# Reshaping a minibinder against an Imm7 family immunity protein

Our starting design was a 92-residue minibinder that lay against its target, an Imm7 family immunity protein, mainly through its first and fourth helices.

The target: MFEYHGWAVVHQDPYEDDNARLQQIVEELRKVITEYGDGSGVTDVRWINGHCMVWFAGCPNHRHDCVFGLFAWLAGHAPGSYGLLYIRDDESPDYNNAFEVWCLRRGRVEVRLDPFLSPCIPVLEDEHDPLKA

The starting binder: NRNPSLEGAQAIFKRVFPADSSSYSGDIKKFRAKVEDLIGAVFTVDPDDPKAVARVKKTGSEIVEEAKKLNLSPAQRWFVEGLDALAQRLAQ

The predicted pose of the binder on its target:
């Protein structure tokens, strides 16, 4: 019914490098993730090769507003962050069998339709797949 | 002219604060309208007008304090807190 897949690389500022400030933001992010508490999905925050990365995915039966709140929180508190959030919402009147792609960058969020996948009925895939039976 | 960042913020707002929720108290409905107005102000204020910027920053702080008195969802609180953080960074 509702499906989400997202990731972000967490940075405190798009122009300045302040590791102490980033550490504070990441500690607050862990508290946000803990309150998020989605037992039906996956959430992880890790330091990989000096970058703080966050992942979240799930397929709850109904709209999961917390993922949008998380992206808004990151945009405000960690404006150097960038990431993508793919959303399928079967209850949305605006979807036409497509993923919405929410793009986080420089303290801003923008949304577009994904041009590659038709997740409920595979129309886009079938038009371009020579192996289609 | 199109303002994609304003549109993106408004799109999140519509997801987190849906207009047709039957669960809203009258206080939350009034609060929702204030948040919507703040979104517009944050993304359209003239950064070279220091009095206008100061008013937006003050409104952001007031909205965060009001949010603490309301029974908002976690997503709603995070949105409001993120929006205020954006407001406080206006004009550096």
């Amino acid at each position: 019914m509702f499906e989400y897949h997202g990731w972000a690389v967490v940075h405190q500022d798009p122009y300045e490098d302040d590791n102490a400030r980033l550490q504070q933001i990441v500690e607050e992010l862990r508290k946000v993730i803990t309150e998020y508490g989605d037992g039906s999905g996956v959430t992880d925050v890790r330091w990989i090769n000096g970058h703080c990365m966050v992942w979240f995915a799930g397929c709850p039966n109904h709209r999961h507003d917390c993922v949008f709140g998380l992206f808004a929180w990151l945009a405000g508190h960690a404006p150097g962050s960038y990431g993508l959030l793919y959303i399928r919402d079967d209850e949305s009147p605006d979807y036409n069998n497509a993923f919405e792609v929410w793009c986080l960058r420089r303290g801003r969020v923008e949304v577009r339709l994904d041009p590659f996948l038709s997740p409920c009925i595979p129309v886009l895939e079938d038009e371009h797949d020579p192996l289609k039976a | 002219n199109r303002n994609p960042s304003l549109e993106g913020a408004q799109a999140i707002f519509k997801r987190v604060f849906p207009a047709d929720s039957s669960s809203y108290s009258g206080d939350i409905k009034k609060f929702r309208a204030k948040v919507e107005d703040l979104i517009g102000a944050v993304f359209t204020v003239d950064p070279d007008d220091p009095k206008a910027v100061a008013r937006v920053k003050k409104t952001g702080s007031e909205i965060v304090e009001e949010a603490k008195k309301l029974n908002l969802s976690p997503a709603q609180r995070w949105f409001v807190e993120g929006l205020d953080a954006l407001a406080q960074r206006l004009a550096q």

Every structure and binding change here was computed by a model, and none was measured.

On binder helix 1, Ala11, Ile12 and Val16 covered a patch around the target's Phe68 and Trp102, while Arg15 formed salt bridges with target Asp89 and Glu100. Helix 4 followed the target helix from Asp65 to His77. Each candidate was made from the best design so far, the incumbent.

## 1. A75G

Binder Ala75, early in helix 4, rested against target Asp65. With A75G, the binder was predicted to bind more readily, and it became the incumbent. Glycine only grazed target Cys66 and Gly69, so dropping the methyl group may have eased a tight approach between helices.

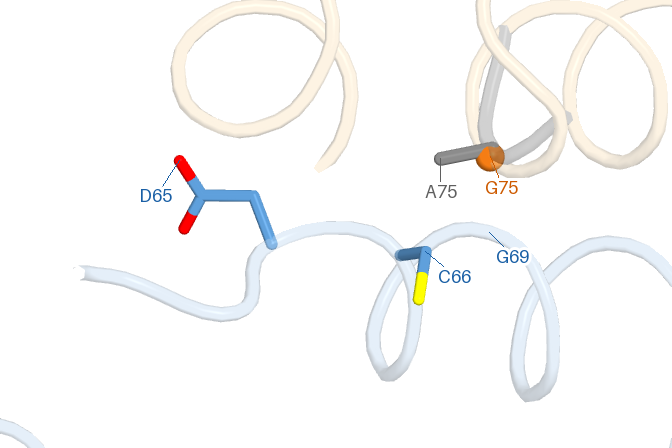
A75G beside target Asp65, Cys66 and Gly69, with the old side chain gray, the new orange and target residues blue. Only one of the repeated predictions is pictured each time, with dashes for its possible hydrogen bonds; the discussion ignores those that don't recur across predictions.

## 2. W78Y

Binder Trp78 spread across target Val32, Glu35, Tyr36, Cys66, Gly69 and Trp73. For W78Y, the model reported impaired binding, and tryptophan stayed. Tyrosine hydrogen-bonded to the target's Glu35 and Val32 backbone but gave up Tyr36 and Cys66. Polar bonds were apparently a poor trade in this largely nonpolar pocket.

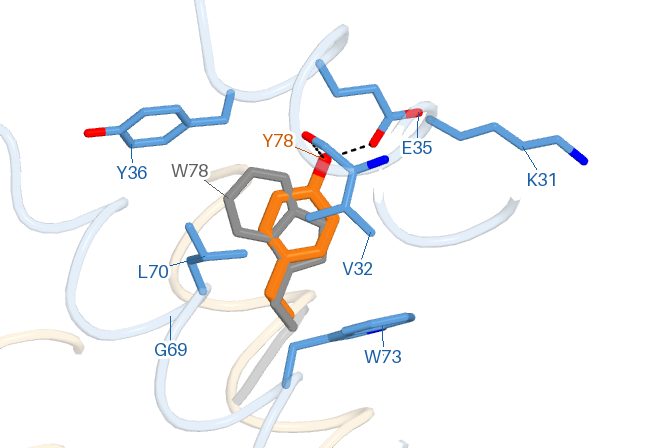
W78Y among target Val32, Glu35, Tyr36 and Trp73.

## 3. A85L+R89M

Binder Ala85 lay on target Gly76 and His77, while Arg89 touched target Pro79 and hydrogen-bonded to the target's Ala75 backbone. The model expected binding to fall sharply, and the pair was dropped. No reliable pose emerged, so crowding by leucine and loss of the hydrogen bond remained guesses.

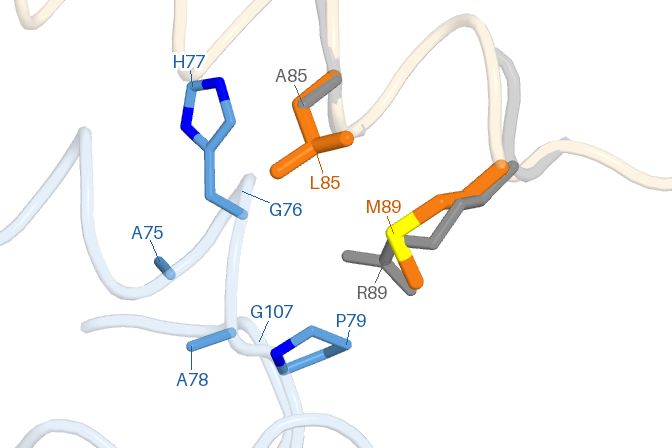
A85L+R89M laid onto the incumbent's pose, near target Ala75, Gly76, His77 and Pro79.

## 4. E81Y+L86F

Binder Glu81 skimmed target Trp73 and His77, and Leu86 met target Gly76. The predicted effect was neither stronger nor weaker binding, so the incumbent stood. Tyrosine remained peripheral. Phenylalanine reached target Gly107 and Arg108, but binder Phe43 lost that arginine, perhaps cancelling any gain.

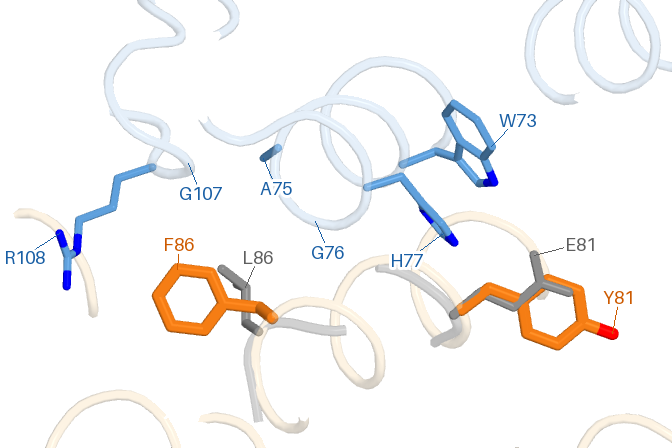
E81Y+L86F with target Trp73, His77, Gly107 and Arg108.

## 5. I12V+W78L

Binder Ile12 touched target Phe68, Ala72, Trp102 and Val109, while Trp78 occupied the pocket between two target helices. With I12V+W78L, the modelled binder gripped better, and both substitutions were carried forward.

Valine let go of target Ala72 alone, and leucine retained target Val32, Tyr36, Gly69 and Trp73. Binder Ser73 gained a hydrogen bond to target Asp65 and Pro74 met target Tyr36, although Arg77 lost its salt bridge to target Glu35 and Pro4 left target Glu110. Smaller nonpolar side chains may have let the binder settle, but neither substitution was tested alone.

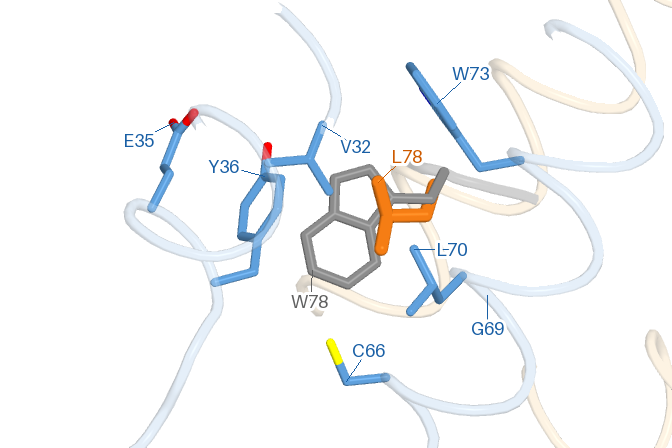
W78L among target Val32, Tyr36, Gly69 and Trp73.

## 6. S5E+A85H

Binder Ser5, in helix 1, hydrogen-bonded to target Arg108, and Ala85 sat against target Gly76 and His77. Predicted binding under S5E+A85H was severely impaired, and neither was kept. Glutamate still touched the arginine, without the hydrogen bond, and histidine kept alanine's neighbours. Either the missing bond or the added bulk could have been responsible.

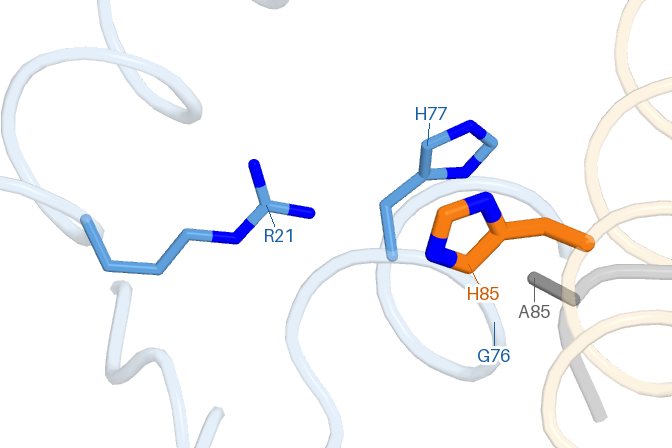
A85H near target Gly76 and His77.

## 7. S73R

Binder Ser73, in the loop before helix 4, hydrogen-bonded to target Asp65. With S73R, the binder was predicted to bind much as before, and serine stayed. Arginine made a salt bridge to the same aspartate, suggesting that either polar partner would serve.

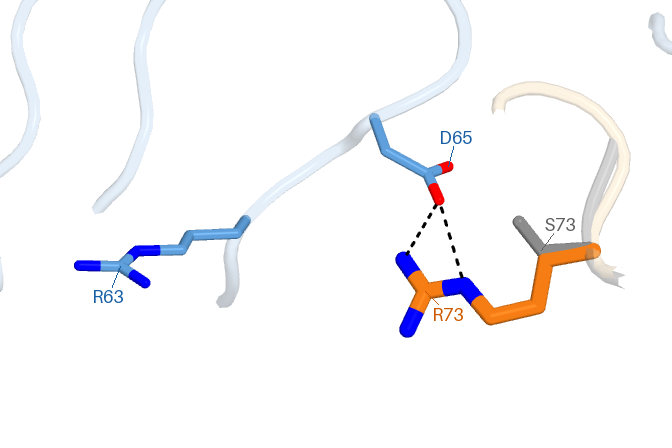
S73R beside target Arg63 and Asp65.

## 8. G82L

Binder Gly82, midway along helix 4, brushed target Ala72, Trp73, Gly76 and His77. For G82L, the model returned greatly impaired binding, so glycine remained. Leucine pressed on target Ala72 and Ala75, while binder Val16, Phe79 and Ala85 lost target Phe68, Ala72 and His77, respectively. The new side chain probably acted as a wedge.

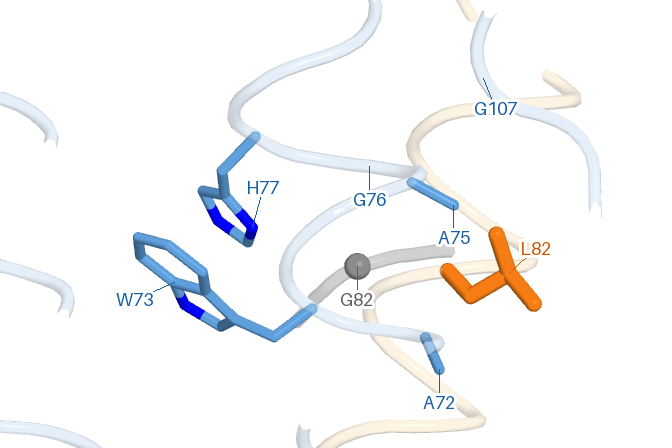
G82L facing target Ala72, Ala75 and Gly76.

## 9. F79L+G82Q

Binder Phe79 leaned on target Ala72, which Gly82 also lightly touched. For F79L+G82Q, the model expected binding to fall steeply, and the incumbent held. Glutamine took over the alanine contact, leucine found no lasting partner, and helix 1 contacts shifted, with binder Ser5 losing its hydrogen bond. Crowding at position 82 again seemed plausible, though losing the ring could have contributed.

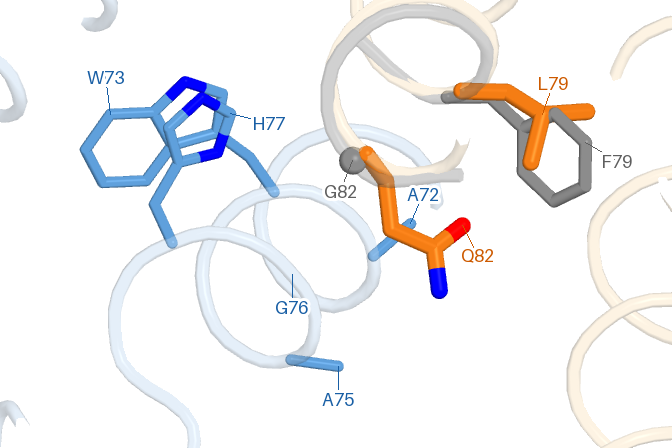
F79L+G82Q opposite target Ala72, Trp73 and Gly76.

## 10. P74G+L86T

Toward opposite ends of binder helix 4, Pro74 contacted target Tyr36 and Leu86 contacted target Gly76. The likely effect, by the model, was stronger binding, and this candidate became the incumbent. Both new residues made only glancing contact, but binder Glu81 now lay against target Tyr36 and hydrogen-bonded to it. Trimming one or both positions may have reseated the helix.

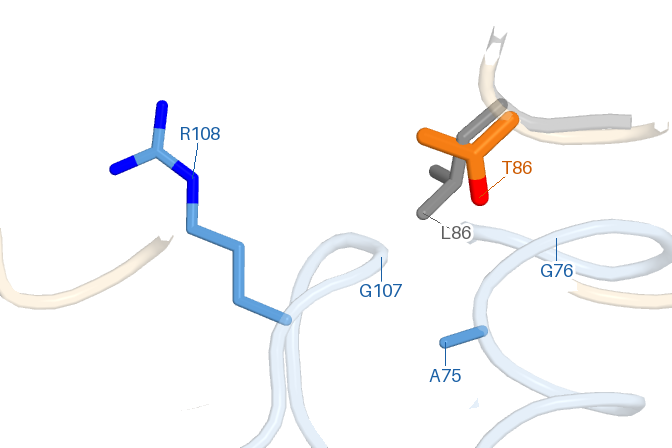
L86T near target Ala75 and Gly76.

## 11. G75R+F79P

Binder Gly75 grazed target Asp65, Cys66 and Gly69, and Phe79 rested on target Ala72. With G75R+F79P, the computed grip was far worse, and both were discarded.

Arginine reached the target's Asp38, Cys66 and Tyr36 backbone, and proline met target Gly69. However, binder Val12, Val16 and Ser73 each lost a contact. Arginine's bulk may have displaced the helix, or proline, which lacks a backbone amide hydrogen, may have distorted it.

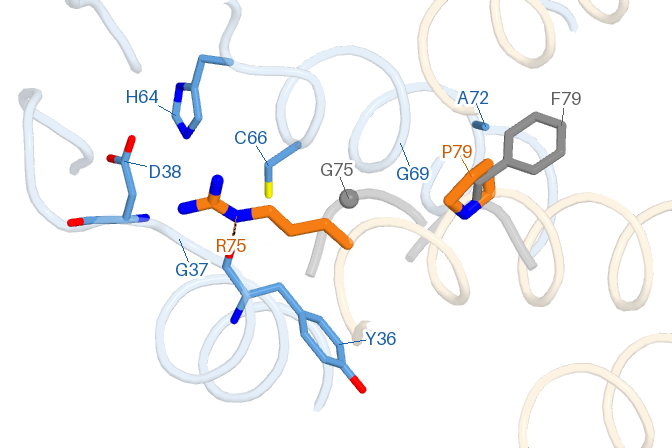
G75R+F79P with target Tyr36, Asp38, Cys66 and Gly69.

## 12. R77I

Binder Arg77, in helix 4, lay against target Tyr36. Predicted binding under R77I was preserved, leaving the incumbent in place. Isoleucine kept that contact while binder Glu81 lost its hold on the tyrosine, suggesting that neither the positive charge nor the glutamate's hydrogen bond was essential.

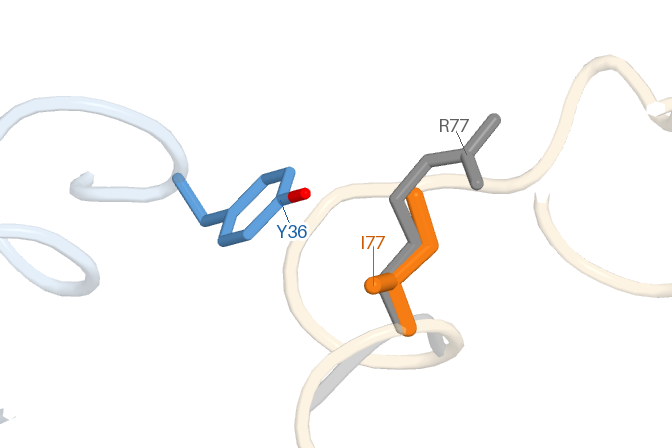
R77I beside target Tyr36.

## 13. A9V+R15E

In binder helix 1, Ala9 had no stable target partner, whereas Arg15 paired with target Asp89 and Glu100 and lay across Phe68 and Trp102. This candidate was predicted to bind less readily and was set aside.

Val9 stayed out of contact. Glu15 kept both aromatic neighbours and paired with target Arg63 instead, while binder Val12 lost target Trp102. Reversing the charge near two acidic residues seemed the likelier cause, though it was not isolated.

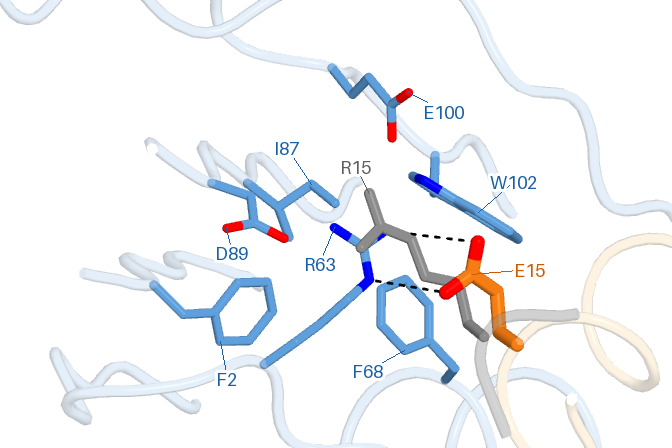
R15E among target Arg63, Phe68, Asp89, Glu100 and Trp102.

## 14. L78K+E81R

Binder Leu78 nestled among target Val32, Tyr36, Gly69, Leu70 and Trp73, and Glu81 hydrogen-bonded to that tyrosine. The model reported drastically impaired binding, and the incumbent stayed. The binder could not be placed with confidence, leaving no contacts to interpret. Burying lysine's charge in a nonpolar pocket was a reasonable suspect.

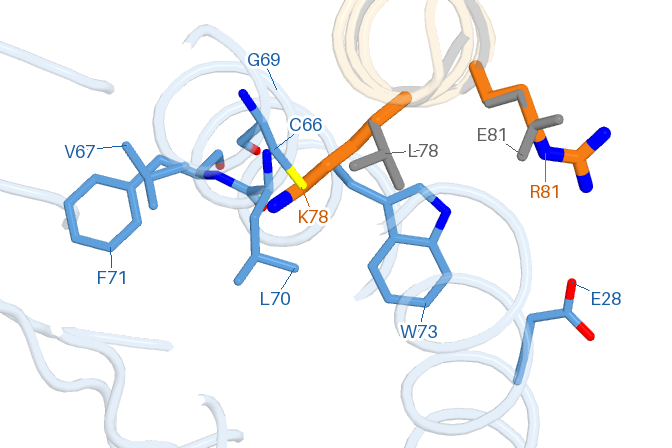
L78K+E81R laid onto the incumbent's pose, near target Gly69, Leu70 and Trp73.

## 15. G75Y

Binder Gly75 sat just within reach of target Asp65, Cys66 and Gly69. For G75Y, the model expected binding to fall a long way, so glycine was retained. Tyrosine pressed against target Asp65 and Cys66, and binder Ser73 and Glu81 lost their hydrogen bonds. Together with the alanine and arginine results, this pointed to a lack of room.

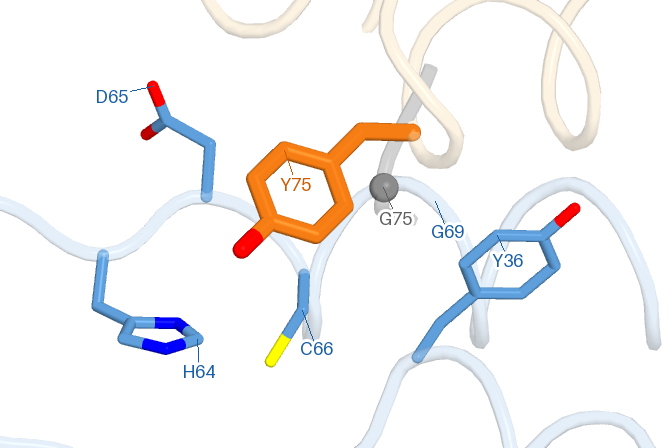
G75Y against target Asp65, Cys66 and Gly69.

## 16. F79Y+E81A

Binder Phe79 touched target Ala72, and Glu81 bonded to target Tyr36. The expected effect was binding of about equal strength, and the incumbent remained. Tyrosine kept phenylalanine's contact, while alanine merely skimmed target Trp73 and His77. The ring apparently did the same job, and the glutamate again looked dispensable.

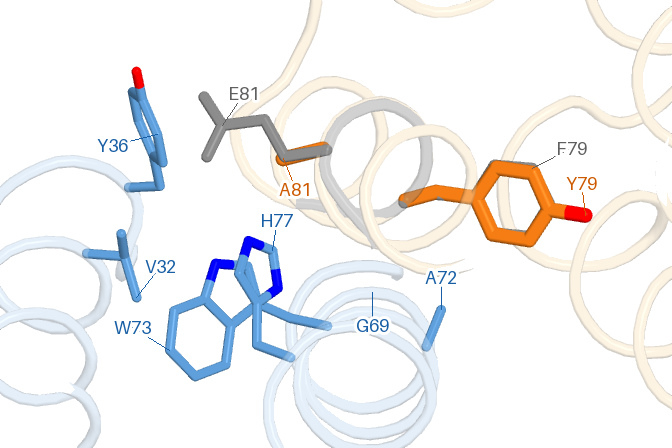
F79Y+E81A with target Tyr36, Ala72, Trp73 and His77.

## 17. G8D+G82M

Binder Gly8, in helix 1, brushed target Val109, while Gly82 faced the target helix around Ala72 and Gly76. With G8D+G82M, the modelled binder gripped far worse, and the pair was rejected.

Aspartate gained a salt bridge to target Arg108, and methionine lodged against target Ala72 and Gly76. Meanwhile, binder Ala11 lost target Trp102, and Val12 and Val16 lost target Phe68. This fitted another wedge at position 82, although aspartate may have shared the blame.

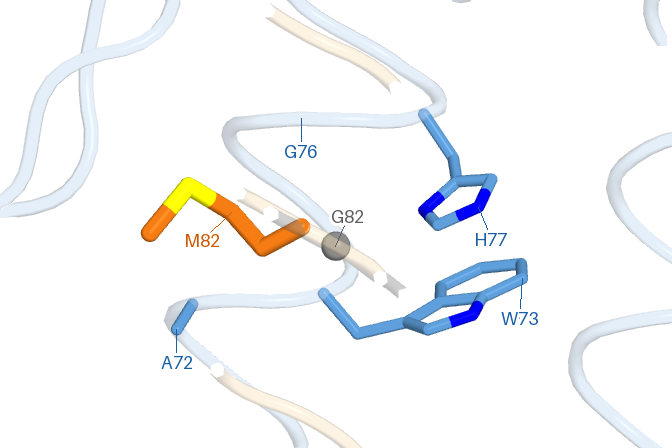
G82M facing target Ala72, Trp73, Gly76 and His77.

## The final design and what this target wants

The best design was candidate 10, carrying I12V+P74G+A75G+W78L+L86T. It was predicted to bind far better than the start, with a confidently modelled interface.

Its sequence: NRNPSLEGAQAVFKRVFPADSSSYSGDIKKFRAKVEDLIGAVFTVDPDDPKAVARVKKTGSEIVEEAKKLNLSGGQRLFVEGLDATAQRLAQ

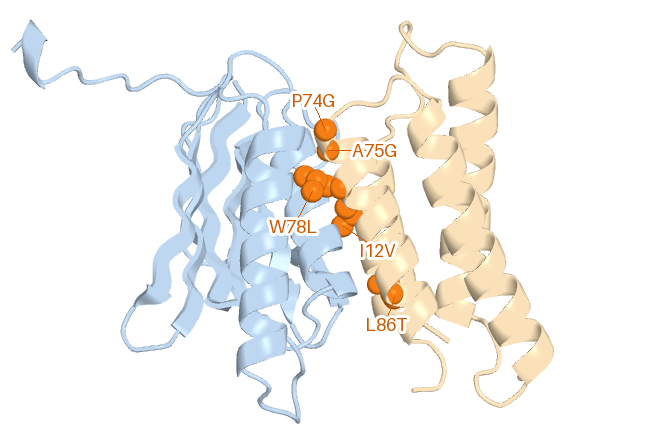
The final complex, with the target pale blue, the binder pale orange and the substituted side chains as orange spheres.

Every retained substitution made a residue smaller, and the predictions seemed to favor a close fit. On binder helix 4, they favored a compact hydrophobic leucine at 78, in the pocket by target Val32, Tyr36 and Trp73, with glycines at 75 and 82 facing the target helix. The best design also kept an aromatic ring at 79, a small alanine at 85 and an arginine at 89 bonded to the target backbone, although these positions were changed only in pairs, as were 74 and 86.

On helix 1, the favored arrangement put modest nonpolar residues at 11, 12 and 16 over target Phe68 and Trp102, with a positive residue at 15 for target Asp89 and Glu100. In the loops, binder Asp20 paired with target Arg63, and either serine or arginine at 73 suited target Asp65. Binder positions 77 and 81 were forgiving.

The predictions argued most strongly against bulk at binder positions 75 and 82, even when it made new contacts. They also disfavored tyrosine at 78 and, less certainly because the substitutions came in pairs, a charge at 78, an acid at 15, proline at 79 and large residues at 85.